Designing a nanobody against a SnoaL-like protein

The target is a SnoaL-like domain-containing protein from Cutaneotrichosporon.

Target sequence: MTNHNVSNINGDISPKISSLVQRLYSASDVGPAGHQHYVDLYAPDATLVMGPATFHGHDGILGWRQKGWEAVAGRTHICQGVFAGKNPNEVMMHGTVAYDMKDGTRKEGIEWAARLLTDGGDEPKIKFYQVFITQK

Starting nanobody, numbered sequentially rather than by an antibody scheme: QVQLVQSGGGLVQAGGSLRLSCAASVRDLSTFAMGWYRQAPGKQRELVADISVDGSTKYADSGKGRFTISRDNAKNTVYLQMNRLKPEDTAVYYCHAADVFLGIDEAWGQGTQVTVSS

Folding the sequences together gives this model.
Amino acid sequence: MTNHNVSNINGDISPKISSLVQRLYSASDVGPAGHQHYVDLYAPDATLVMGPATFHGHDGILGWRQKGWEAVAGRTHICQGVFAGKNPNEVMMHGTVAYDMKDGTRKEGIEWAARLLTDGGDEPKIKFYQVFITQK
Amino acid sequence: QVQLVQSGGGLVQAGGSLRLSCAASVRDLSTFAMGWYRQAPGKQRELVADISVDGSTKYADSGKGRFTISRDNAKNTVYLQMNRLKPEDTAVYYCHAADVFLGIDEAWGQGTQVTVSS
């Protein structure tokens, strides 16, 4: 998968984990028809953390996806860097996102950082995804 | 843009109670994690209590057992009930809201002075 919305891959990151990161941000930008595809990137017991909230498992992550798209017509993630953690199943990322709201407004200047852990299989799944986000 | 308007502070004697309120200018408060923080002069702002979108709560040790956070999504309002107040609870109290689905709507209330006299 060659998605130019992901750049600056640093350190010893396997091609399969790099591919997973690219698929994550591609799937993040696909609307409601893509909810299940997004959820399928995660292990069944995965944890998603957004600010002070935690969403558990496929049902929790699906609910988070559904609620998050209620007011949003479009999303555009740009992943500006991916950095290897000490363990092979850990990566850190940062980037930006823009939202096109259903009311016709556009929200930009949104920066995020994230920590991602995988399950380490031949087709790795996300076990943990935590996002830190701010709007300037 | 989210705006938070606080009320309910004031002067109270030790052992007394106050209820703080925080009204949010949002269509749907159910997407927000809410919290109360406090700041005494010369100190850093510290968490007092938070309540997540699923209703689960966390409390700082300083107020655990005496303070209760609650939310009324129909009224777009979060509350902090403070019982058995001590002079050490004297501070400016701030409500905080953060959208946990888009991550972009975050706001602080204007602050409410709580003064507990001995």

All structures and outcomes here are computed predictions, not laboratory measurements.

1. Q: Does predicted binding rise after the binder mutation F101Y?

A: Yes, it rises. This CDR3 ring lies against the target's F55, W64, K67 and G68, and tyrosine keeps all four neighbours. Its added hydroxyl may suit a partly polar site, though no new contact explains the gain. The variant becomes the parent, the best design so far and the basis for the next step.

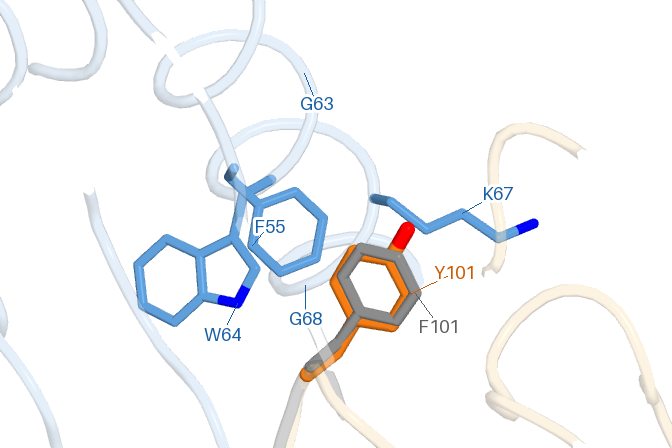
F101Y beside the target's F55, W64, K67 and G68, with the old side chain gray, the new one orange and target residues blue. In every panel, a dashed line is a polar contact in that particular model; the discussion ignores those that don't recur across predictions.

2. Q: Is S30Q, in CDR1, harmful or helpful to predicted binding?

A: Harmful, apparently. Serine only grazes the target's K67, and the longer glutamine does no more. The contacts leave the decline unexplained, and the parent keeps S30.

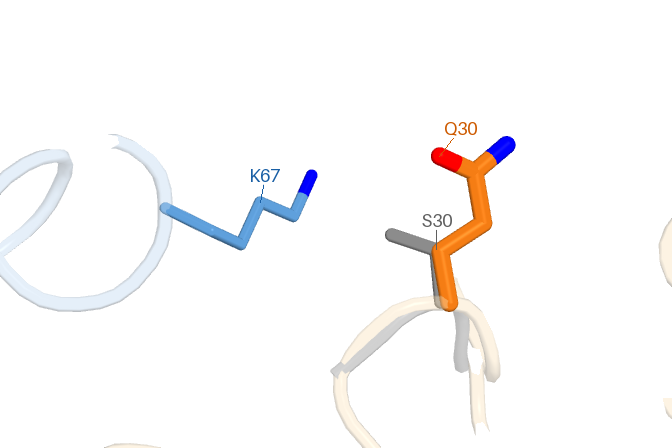
S30Q near the target's K67.

3. Q: Does I104L, in CDR3, enhance modelled binding to the target?

A: No, it is essentially unaltered. Leucine rests on the target's Y99, K107 and I110 as isoleucine does, although it loses Q135, and the binder's L102 loses the target's M101. Either hydrophobic isomer seems able to cover this patch. I104 stays.

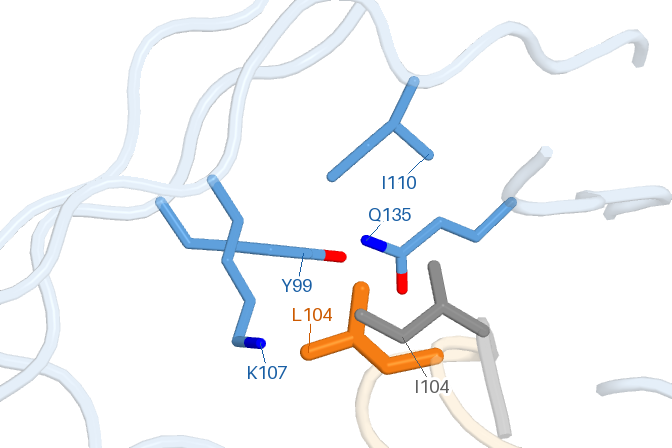
I104L with the target's Y99, K107, I110 and Q135.

4. Q: True or false: is the binder predicted to weaken with T31R, in CDR1?

A: False, it is predicted to strengthen. Threonine makes only glancing contact with the target's K67, whereas arginine hydrogen-bonds to that residue's backbone. The longer reach probably helps, even though the binder's L102 loses contact with the target's M101. R31 joins Y101 in the new parent.

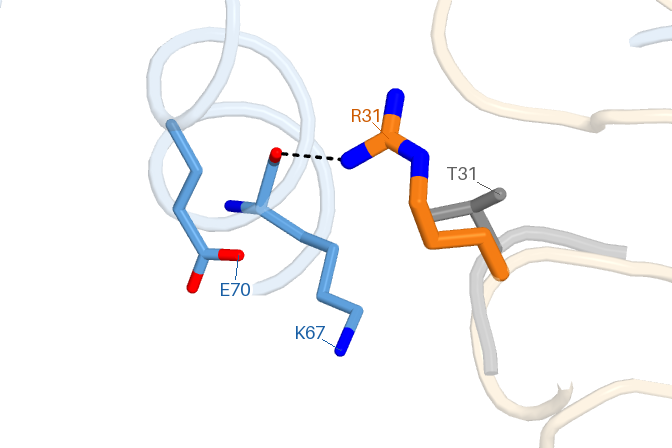
T31R beside the target's K67 and E70.

5. Q: If A98N, Y101L and G103V were made together in CDR3, would you expect a stronger or weaker binder?

A: Much weaker, by prediction. In the parent, A98 touches the target's P52, Y101 fills its site by F55 and W64, and G103 brushes M50 and I133. The variant cannot be placed reliably on the target. A polar group by the proline, the missing ring or a stiffer loop could each be responsible. None is carried forward.

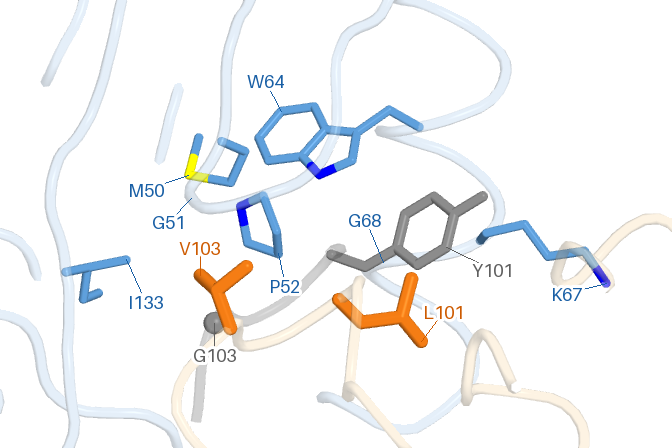
Y101L and G103V with the target's M50, P52, W64, K67 and I133.

6. Q: How does S52P, in CDR2, look for predicted binding?

A: Poor; it deteriorates. The binder's serine just reaches the target's A53, while proline makes no consistent contact. So small a loss explains little, but proline also restricts the backbone and might distort CDR2. The parent is unchanged.

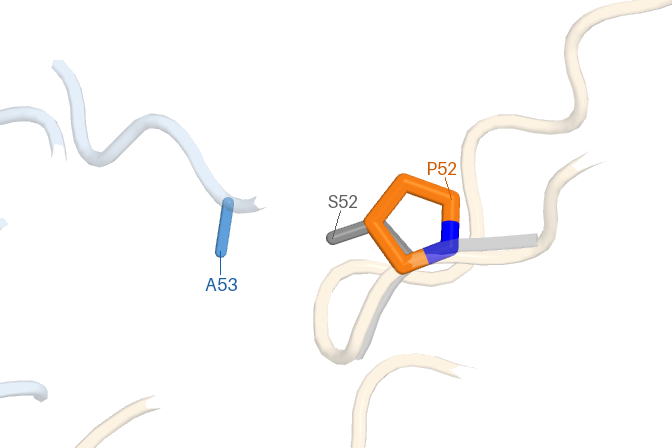
S52P near the target's A53.

7. Q: Can you determine whether computed binding rises after G103M alone?

A: It does not; it stays about flat. Glycine skims the target's M50 and I133. Methionine settles against M50, G51 and I133, and its backbone hydrogen-bonds to Q135. There is evidently room for a flexible side chain, but more contact need not mean a better design. G103 remains.

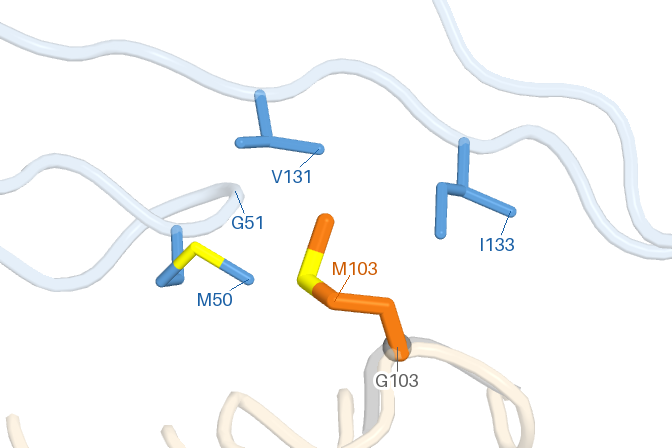
G103M with the target's M50, G51, V131 and I133.

8. Q: Is V100F, in CDR3, predicted to be harmful or helpful?

A: Very harmful, apparently. Valine nestles against the target's P52, A53 and F55, with its backbone hydrogen-bonded to W64. With phenylalanine, no dependable binding pose emerges. The ring is probably too large for this space and may displace the backbone bond too. V100 is retained.

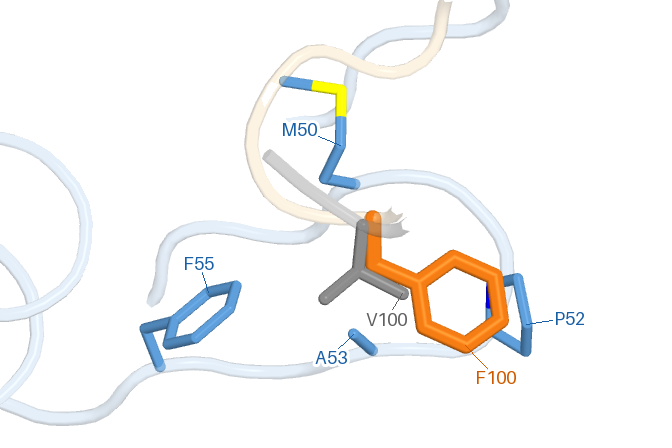
V100F with the target's M50, P52, A53 and F55.

9. Q: Do V100T, Y101P and L102R together enhance predicted binding?

A: No, they reduce it sharply, leaving the pose uncertain. The parent's V100 and Y101 cover the surface around the target's F55 and W64, while L102 leans on V72 and Y99 and bonds to Y99 through its backbone. The mutations put a hydroxyl, a backbone constraint and a charge into this largely hydrophobic stretch. Their effects cannot be separated, and all are discarded.

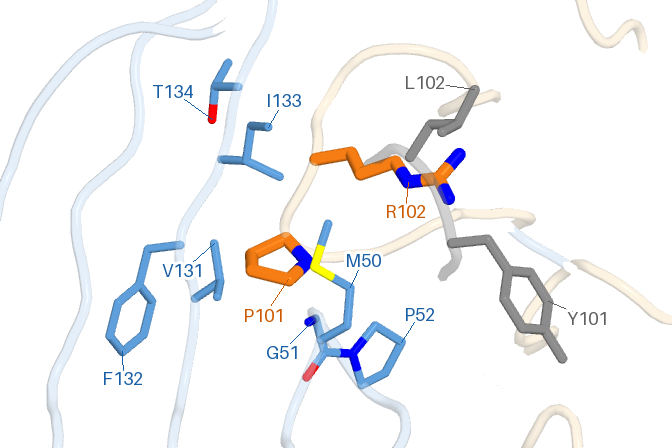
Y101P and L102R, overlaid on the parent's pose, with the target's M50, G51, P52 and V131 through T134.

10. Q: True or false: does L102V make this a weaker binder in the prediction?

A: True, it becomes weaker. Valine still touches the target's V72 and Y99 and adds M101, but this position's backbone bond to Y99 is gone. The binder's V100 gains the target's M50, and its Y101 and G103 form backbone bonds to the target's R75 and Y99, respectively. Meanwhile, the binder's D28 loses its salt bridge to the target's K67, and S30 loses a hydrogen bond it now has to that lysine. D28 also leaves the like-charged E70 of the target. The shorter side chain may shift the whole binder at CDR1's expense. L102 stays.

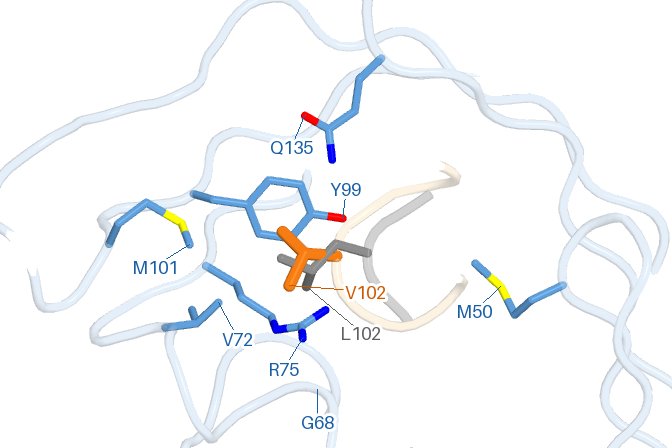
L102V with the target's G68, V72, R75, Y99 and M101.

11. Q: If Y101W, G103S and I104L were combined, would you predict a stronger or weaker binder?

A: Far weaker. No convincing pose is found, so the parent's packing on the target's F55 and W64 through position 101, and on Y99, K107 and I110 through 104, has no clear counterpart. I104L alone was neutral in step 3, and position 103 has accepted methionine. That casts suspicion on the bulky tryptophan without isolating it. The parent stands.

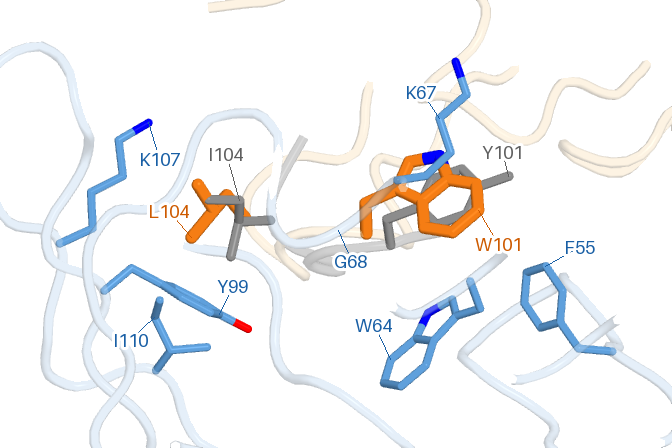
Y101W and I104L with the target's F55, W64, K67, Y99, K107 and I110.

12. Q: How does the combination of S30D, R31S and Y101F look for modelled binding?

A: Poor; it declines. D30 turns a hydrogen bond with the target's K67 into a salt bridge, and the binder's D28 moves away from the target's E70. However, S31 gives up arginine's backbone bond and scarcely reaches K67. F101 keeps the ring's contacts but undoes step 1. The changes at 31 and 101 plausibly outweigh any benefit from charge, and the set is dropped.

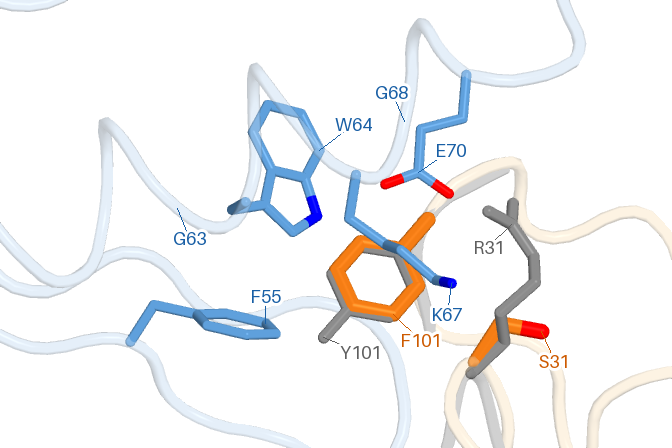
Y101F and R31S with the target's F55, W64, K67, G68 and E70.

13. Q: Does computed binding rise after R31M, A33V and A98I together?

A: Yes, it rises. M31 trades the hydrogen bond for packing along the target's K67, suggesting that reach matters more here than charge. V33 in CDR1 and I98 in CDR3 both meet the target's P52, as the alanines did, and may enclose its nonpolar ring more fully. The binder's V100 loses contact with the target's F55. No single mutation can take the credit, and all three enter the new parent.

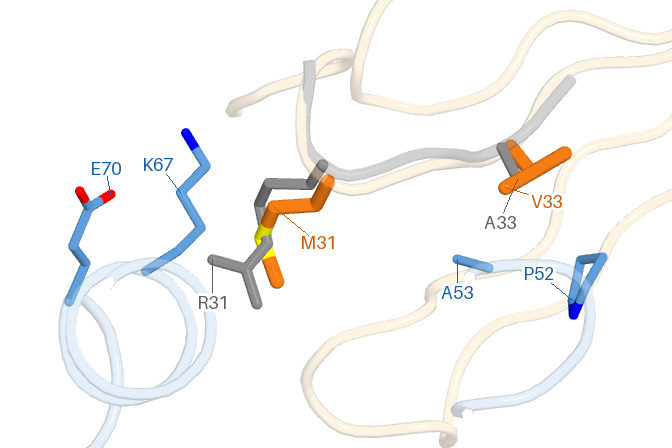
R31M and A33V with the target's P52, A53, K67 and E70.

14. Q: Are V33L, V100I and I104S, taken together, harmful or helpful to predicted binding?

A: Severely harmful, apparently. L33 still meets the target's P52. I100 keeps the backbone bond to W64 but exchanges M50 for F55, which the binder's V53 loses. S104 retains I110 and hydrogen-bonds to K107 and, through its backbone, to Q135, but no longer covers the target's Y99. The binder's D105 gains a salt bridge to K107. These polar gains may fail to repay lost hydrophobic cover, or the larger residues at 33 and 100 may crowd the fit. None is kept.

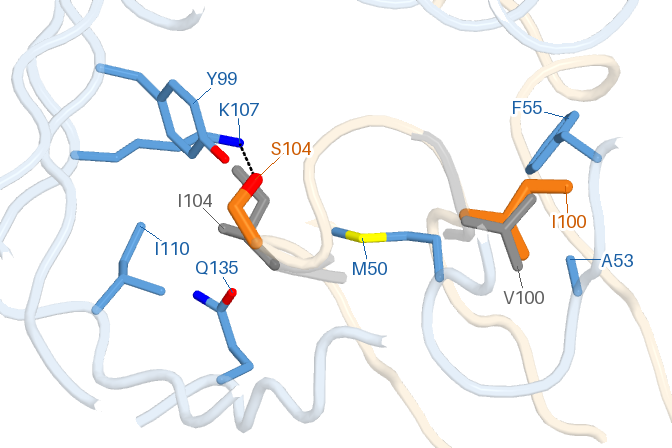
V100I and I104S with the target's M50, A53, F55, Y99, K107, I110 and Q135.

15. Q: Does G103M enhance predicted binding in the current parent?

A: No, it is about the same. Glycine now makes the backbone bond to the target's Q135 itself. Methionine preserves it and adds packing on M50, G51 and I133, with no clear benefit, as in step 7. The parent keeps glycine.

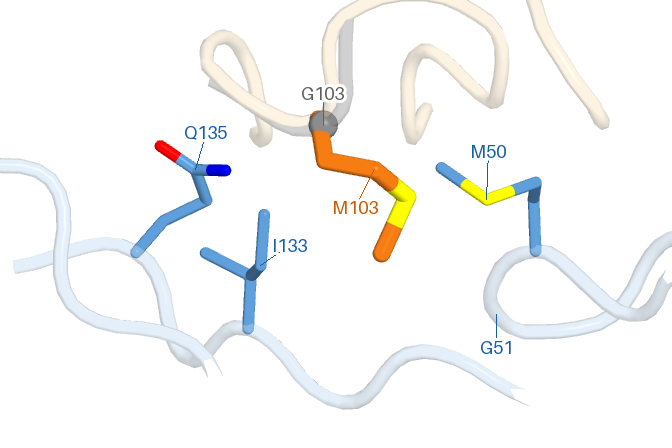
G103M with the target's M50, G51, I133 and Q135.

16. Q: True or false: is L29F, in CDR1, expected to weaken binding?

A: False; predicted binding barely shifts. Neither leucine nor phenylalanine has a lasting contact with the target, which probably explains the indifference. L29 remains.

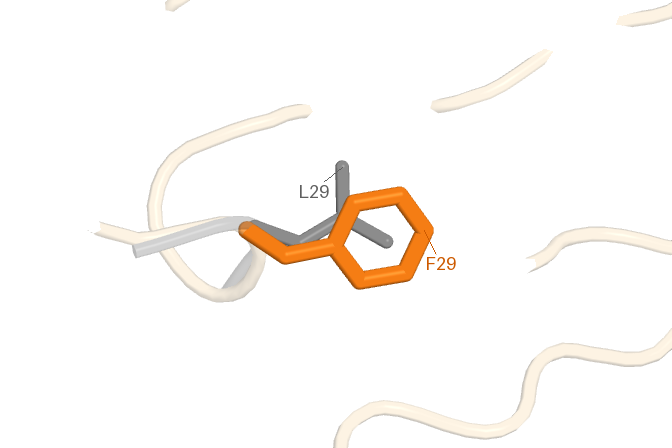
L29F, with no target residue close enough to be drawn.

The best design overall is the parent from step 13, which differs from the start by T31M, A33V, A98I and F101Y. Its interface is modelled with confidence, and its predicted binding is far better than the starting nanobody's.

Final sequence: QVQLVQSGGGLVQAGGSLRLSCAASVRDLSMFVMGWYRQAPGKQRELVADISVDGSTKYADSGKGRFTISRDNAKNTVYLQMNRLKPEDTAVYYCHAIDVYLGIDEAWGQGTQVTVSS

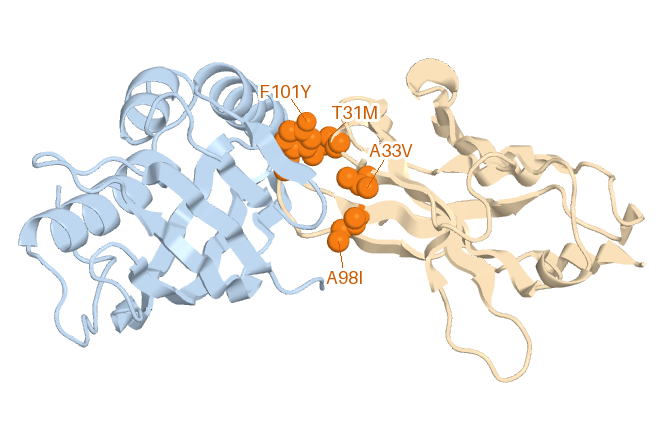
The final complex, with the target pale blue, the binder pale orange and side chains that differ from the start as orange spheres.

What does this target want from a binder? The predictions favor a largely hydrophobic CDR3 that fits closely. Binder position 100 suits a compact valine against the target's M50, P52 and A53, with a backbone bond to W64. Position 101 prefers tyrosine against F55, W64, K67 and G68. Position 102 does best with leucine, reaching the target's V72 and bonding to its Y99. Position 104 takes isoleucine or leucine over the target's Y99, K107 and I110, while glycine suffices at 103.

Around that core, the predictions favor valine at 33 and isoleucine at 98 on the target's P52, along with a long side chain at 31 beside K67, though the final three residues were tested only as a set. The binder's D28 and S30 give K67 polar partners, and its V53 rests on the target's F55.

They argue against phenylalanine at binder position 100, valine at 102, proline at 52, glutamine at 30, and combinations that replace the ring at 101 or put polar side chains on the hydrophobic patches. Extra contacts, even salt bridges, do not by themselves bring better predicted binding.